# Side-chain choices in a nanobody against an ImmA/IrrE metallo-endopeptidase

The nanobody covers a patch of strands and an adjoining loop on an ImmA/IrrE family metallo-endopeptidase from Pediococcus pentosaceus. This surface mixes aromatic and aliphatic side chains with acidic groups and exposed backbone. Every structure and every effect on binding described here is computed, not measured.

Target sequence: MNNIIEKLGNYAMDNGIGIEMCGLFDPHTPAACNTVTKKVVINTNWYRPKQIPFTFAHEIAHILNGDVENRILYFSSAASASKIELAANTTAIKLLTPYYVNERPTEYIRSSEFMNVFDIPGHLENTVERELTAVLS

Starting nanobody: QVQLVESGGGLVQPGGSLRLSCVASGFTSDNYVMNWFRQAPGKEREFVAGVYSLGGPTYYADSVKGRFTVSRDDAKNTVYLQMNSLKPEDTGVYYCKRVDITTQTALWGQGTQVTVSS

At the start, the nanobody's CDR3 lies against target Glu20, Met21, Leu24, Phe25 and Val41, while CDR2 meets target Thr29, Pro30, Ala32, Val41 and Tyr74. Val33 of CDR1 rests on target Phe25, and the framework's Phe37 and Phe47 sit against target Asp26. Each candidate is built on the running best, initially this starting nanobody, and compared with it.

## 1. S53T

The predicted effect of S53T in CDR2 is negative. Neither serine nor threonine keeps a steady contact with the target, so the interface offers no direct explanation. The added methyl branch may disturb the loop beside the nanobody's Tyr52.

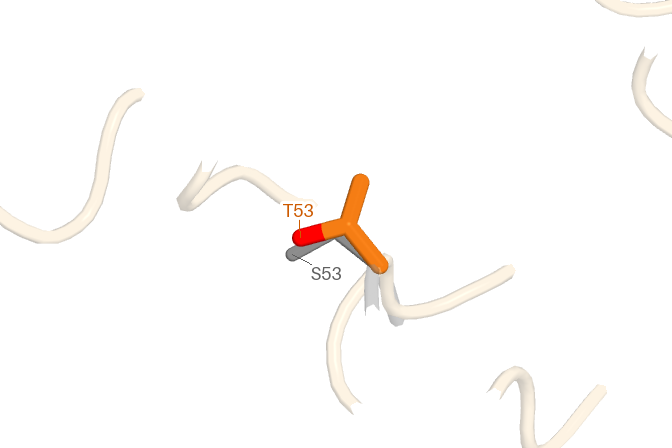
S53T has no target residue near enough to draw; close-ups show the old side chain in gray, the new one in orange and target residues in blue. Only one of the repeated predictions is pictured each time, with dashes for its possible hydrogen bonds; a bond that most other predictions lack is treated as absent in the text.

## 2. G56P

With G56P in CDR2, the candidate ranks about the same, and the starting design stays. Neither residue has a lasting contact with the target. Proline restricts the backbone far more than glycine does, but that restriction brings no evident benefit here.

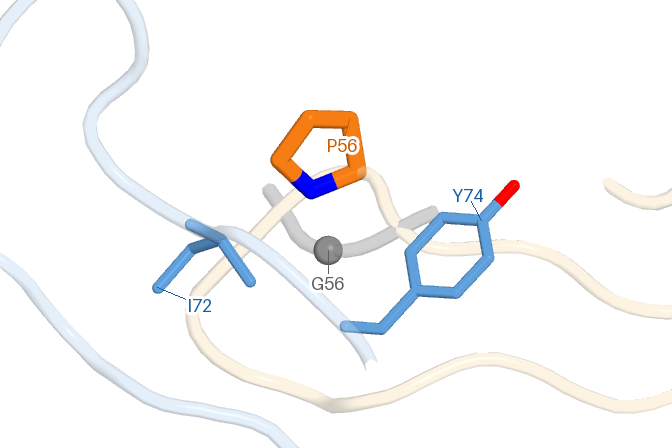
G56P is shown with target Ile72 and Tyr74.

## 3. L54P

L54P, also in CDR2, leaves the modelled interaction essentially unchanged and is not kept. Leucine has no consistent partner on the target, and proline only grazes target Ile72, so the exchange removes little and adds little.

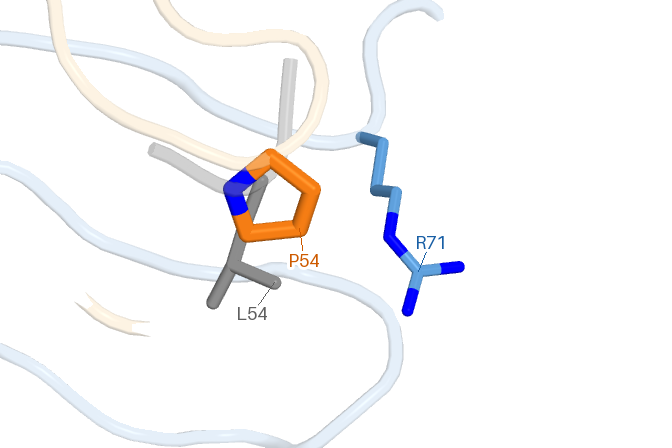
L54P is shown with target Arg71.

## 4. Y59F

The CDR2 substitution Y59F has a neutral predicted effect, and the running best keeps its tyrosine. Both rings lie against Thr29 and Pro30 in the target loop. Since phenylalanine lacks only the hydroxyl, the ring appears to be the useful part of this side chain.

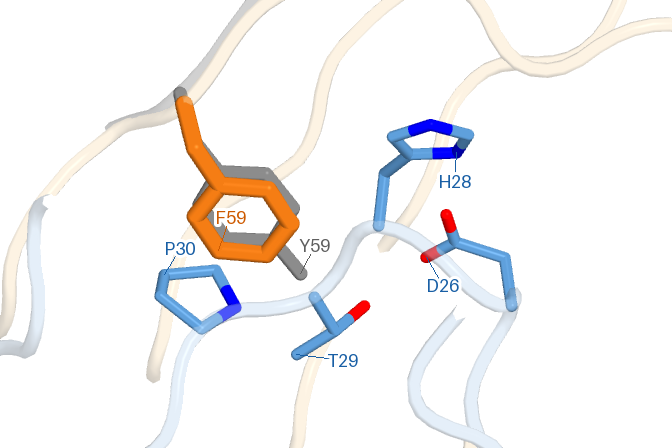
Y59F appears beside target Asp26, His28, Thr29 and Pro30.

## 5. N31D and T102R

Combining N31D in CDR1 with T102R in CDR3 is expected to reduce affinity. The nanobody's Asn31 only brushes target Glu20, whereas Asp31 forms a salt bridge with target Lys39. In CDR3, Thr102 has no steady partner, and Arg102 just reaches target Glu20.

These contacts do not explain the loss, and neither substitution can be blamed alone. One possibility is that the new charges give up more favorable interactions with water than they recover at the interface.

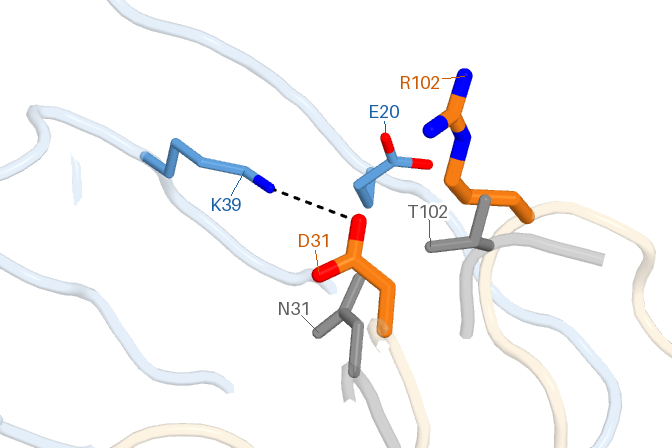
N31D and T102R are shown with target Glu20 and Lys39.

## 6. P57N and V99I

The candidate carrying P57N in CDR2 and V99I in CDR3 ranks level with the running best and is set aside. Asn57 preserves proline's contact with target Tyr74 and adds a backbone hydrogen bond to it. Ile99 covers target Leu24 and Phe25, just as valine does. The pair largely reproduces the existing packing, although opposing effects could also be cancelling.

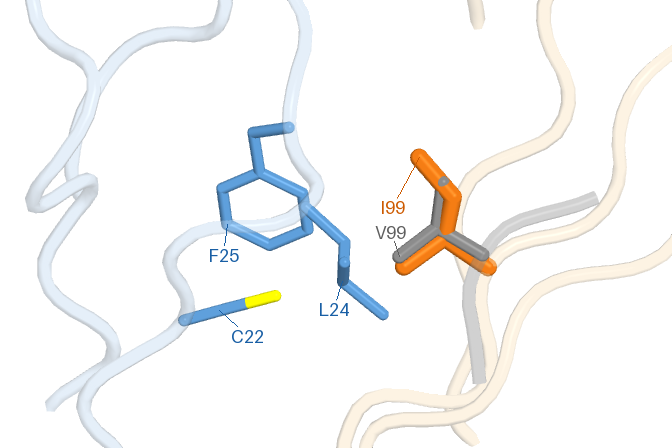
V99I is shown with target Cys22, Leu24 and Phe25.

## 7. V33L

V33L in CDR1 is expected to give a far weaker binder. Valine sits against target Phe25, but with leucine the nanobody can no longer be placed reliably on the target, so there are no new contacts to interpret. A plausible inference is that the space fits a short, beta-branched side chain and that the longer leucine crowds it. Even a swap between similar hydrophobic residues can be disruptive.

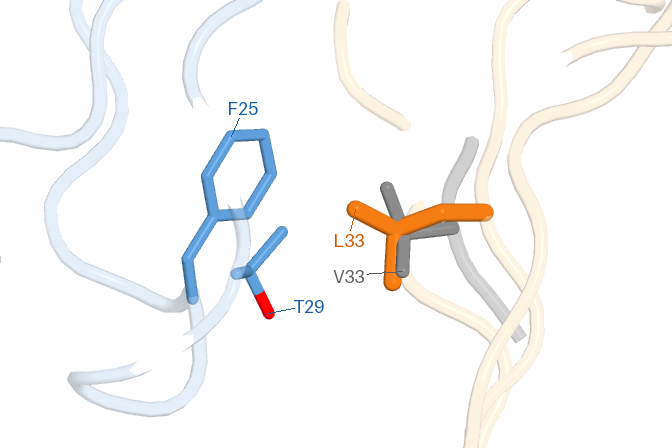
V33L appears with target Phe25 and Thr29.

## 8. Q104D

Predicted affinity hardly moves with Q104D in CDR3, so glutamine stays. Gln104 hydrogen-bonds to the backbone of target Met21. Aspartate instead bonds to the backbone of target Gly23 and Leu24 and lies against Cys22 and Leu24, while the nanobody's Ile101 also gains contact with target Cys22.

A carboxylate suits backbone NH groups, but the cost of stripping away its water may offset the gain. More contacts need not mean a better rank.

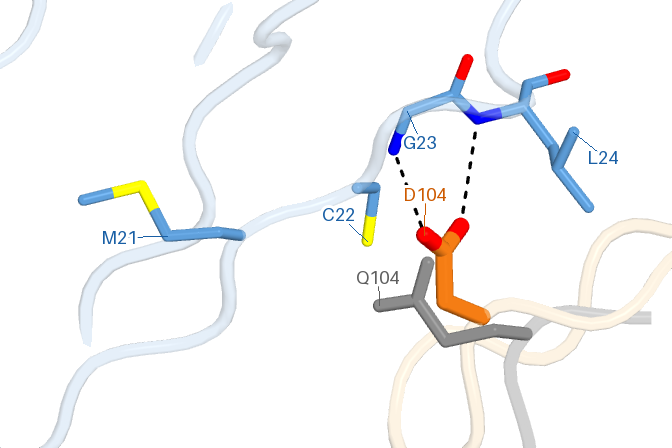
Q104D is shown along target Met21, Cys22, Gly23 and Leu24.

## 9. I101V

The modelled interaction gets weaker with I101V in CDR3. Valine touches the same target residues as isoleucine: Glu20, Phe25 and Val41. Being one carbon smaller, it probably fills the space between them less completely and buries less nonpolar surface.

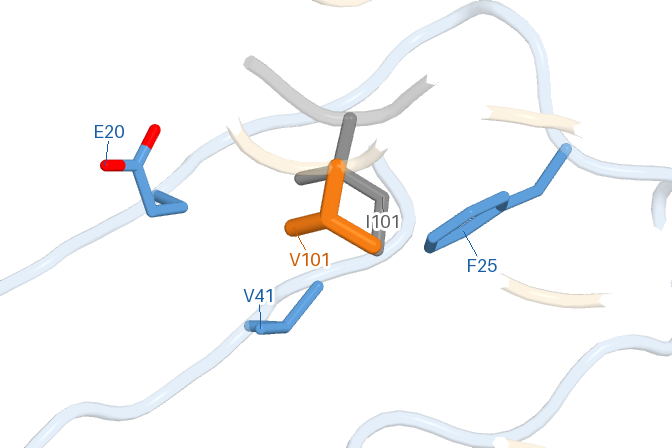
I101V is shown with target Glu20, Phe25 and Val41.

## 10. Y52F

Y52F in CDR2 ranks worse. Tyrosine contacts target Thr29, Ala32 and Val41 and hydrogen-bonds to the backbone of target Pro30. Phenylalanine keeps the Thr29 and Ala32 contacts but loses both Val41 and the hydrogen bond. The hydroxyl probably anchors this ring in the target loop, which would explain why the same substitution is tolerated at nanobody position 59 and costly here.

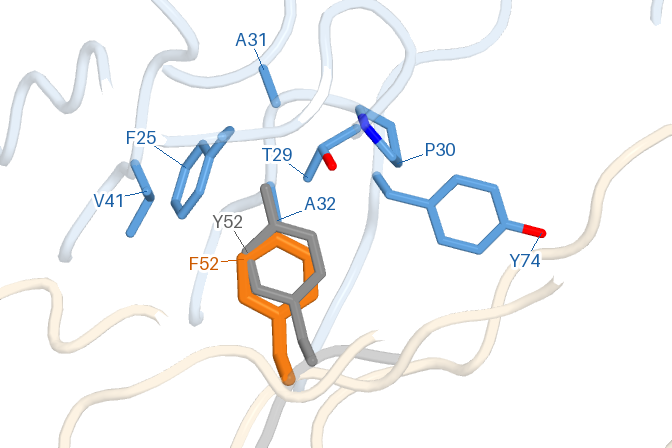
Y52F is shown among target residues including Thr29, Pro30, Ala32 and Val41.

## 11. Y59N and T102I

Together, Y59N in CDR2 and T102I in CDR3 have a negative predicted effect. Asn59 gives up the ring's packing against target Thr29 and Pro30 for a hydrogen bond to the backbone of target His28. Ile102 settles against target Glu20, where threonine has no lasting contact, and the nanobody's Leu54 picks up target Ile72.

Losing the aromatic ring is a reasonable suspect, consistent with the neutral Y59F result, but this candidate cannot separate the two substitutions.

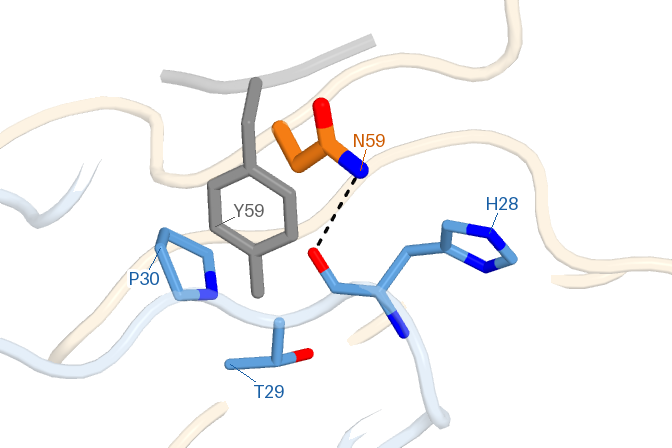
Y59N appears beside target His28, Thr29 and Pro30.

## 12. I101W

I101W in CDR3 is expected to enhance affinity, and this candidate becomes the running best. Tryptophan retains isoleucine's contacts with target Glu20, Phe25 and Val41 and extends to target Cys22. The broad indole ring seems to cover this largely nonpolar patch more fully. That reading fits the whole series, with valine ranking below isoleucine and tryptophan above it.

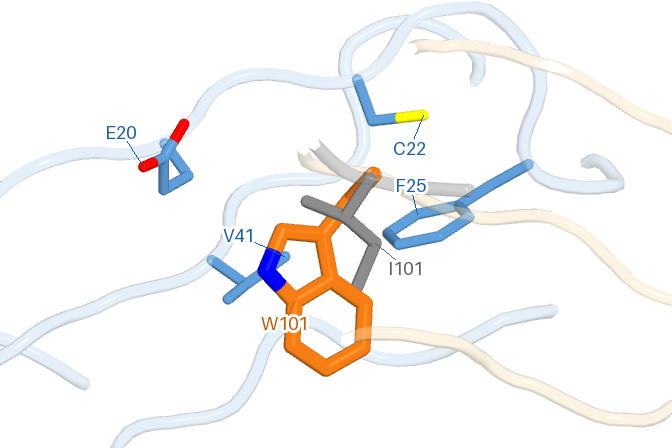
I101W is shown with target Glu20, Cys22, Phe25 and Val41.

## 13. S29D and W101I

With S29D in CDR1 and W101I in CDR3, the nanobody is expected to be a weaker binder, so Trp101 stays. Its position 29 makes no steady target contact as either serine or aspartate. Ile101 holds target Glu20 and Phe25 but loses Cys22 and Val41, although the nanobody's Lys97 regains a hydrogen bond to the backbone of target Leu24.

Because the previous candidate isolates isoleucine against tryptophan, the reversal is the likely cause. The effect of S29D itself remains unknown.

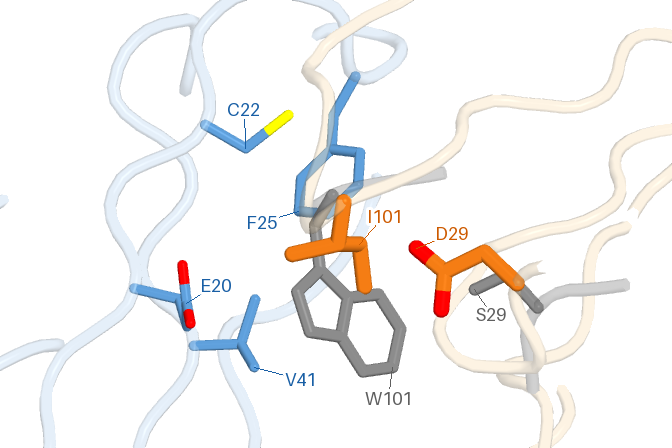
W101I and S29D are shown with target Glu20, Cys22, Phe25 and Val41.

## 14. K97M

K97M in CDR3 makes the modelled interaction weaker. Lysine only lightly touches target Leu24 in the running best, and methionine has no persistent target contact. A new hydrogen bond from the nanobody's Tyr59 to target Thr29 does not compensate.

So faint a contact explains little. However, lysine bonds to the target's Leu24 backbone in related designs, and its charge may complement nearby target Asp26. Methionine can do neither.

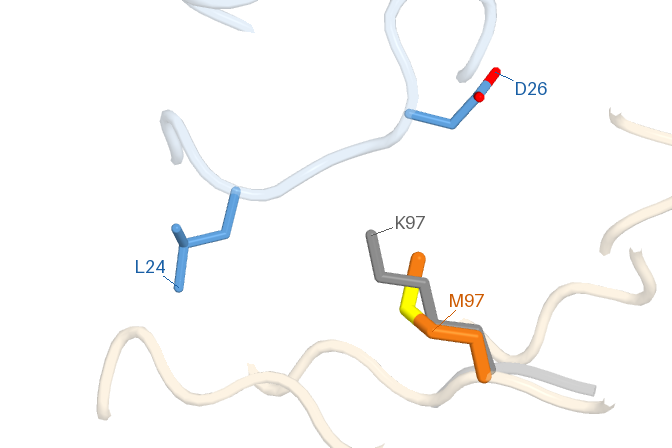
K97M appears with target Leu24 and Asp26.

## 15. L54D and Y59W

The CDR2 pair L54D and Y59W ranks better, and both join Trp101 in the running best. Leu54 skims target Ile72, while Asp54 has no steady partner in this model. Trp59 keeps tyrosine's packing against target Thr29 and Pro30, adds His28 and hydrogen-bonds to target Asp26. Elsewhere, the nanobody's Asn35 meets target Asp26, its Tyr52 reaches target Tyr74, and its Lys97 bonds to the backbone of target Leu24.

An indole offers both a wide face and an NH donor, which plausibly suits this loop. Still, neither substitution is tested alone, so the gain belongs to the pair.

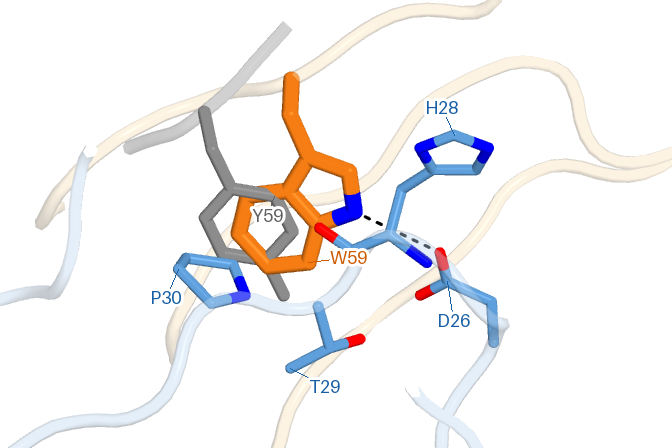
Y59W is shown with target Asp26, His28, Thr29 and Pro30.

## 16. P57I

For P57I in CDR2, the predicted effect is positive, and the substitution is carried forward. Proline contacts only target Tyr74, whereas isoleucine spans target Tyr74 and Pro30. The nanobody's Asn35 loses its packing against target Asp26, though the two are hydrogen-bonded in this design.

The branched hydrocarbon probably helps by bridging the target's strand and loop. Asparagine, tried earlier alongside V99I, does not make that bridge.

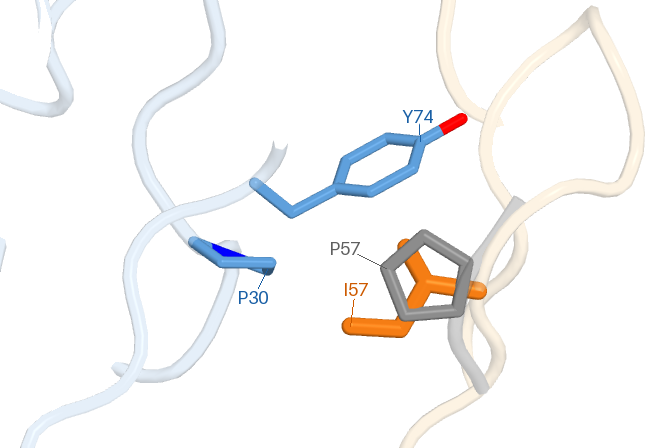
P57I is shown with target Pro30 and Tyr74.

## 17. G56P

On the remodelled CDR2, G56P again leaves expected affinity about where it is and is not adopted. Glycine grazes target Tyr74, and proline makes no stable contact. The nanobody's Asp54 trades a hydrogen bond to target Tyr74 for a salt bridge with target Arg71. Its Tyr52 also loses contact with target Tyr74, and its Asn35 loses the bond to target Asp26. The gains and losses appear to balance.

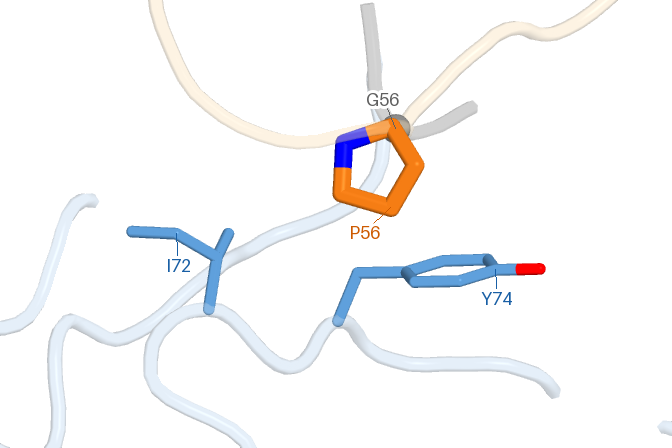
G56P appears with target Ile72 and Tyr74.

## The resulting design and what this target wants

The overall best is candidate 16, which carries L54D, P57I, Y59W and I101W. It ranks far better than the starting nanobody, and its interface is predicted with confidence.

Final nanobody: QVQLVESGGGLVQPGGSLRLSCVASGFTSDNYVMNWFRQAPGKEREFVAGVYSDGGITWYADSVKGRFTVSRDDAKNTVYLQMNSLKPEDTGVYYCKRVDWTTQTALWGQGTQVTVSS

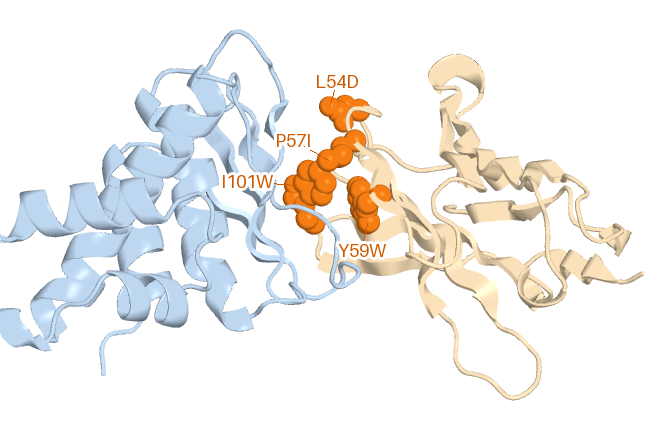
The whole final complex shows the target in pale blue, the nanobody in pale orange and side chains that differ from the start as orange spheres.

The predictions favor fuller packing at several positions that already touch the target. Nanobody position 101 does best with a large aromatic over target Glu20, Cys22, Phe25 and Val41, and position 57 with a branched hydrophobic residue between target Pro30 and Tyr74. At position 59 they favor an aromatic ring against the target loop, with tryptophan ranking best in combination with the nanobody's Asp54.

They also favor keeping the nanobody's Tyr52 with its hydroxyl, Lys97 with its charged amine, and the compact Val33 against target Phe25. In the final model, nanobody Asn35, Phe47, Val99 and Gln104 complete the interface, and position 104 tolerates aspartate as another partner for the target backbone.

The clearest change to avoid is leucine at nanobody position 33. Shrinking position 101 or removing the polar tip at 52 or 97 also lowers predicted affinity. Prolines at 54 or 56 offer no computed advantage, and a new salt bridge or hydrogen bond is not by itself a reason to expect a stronger binder.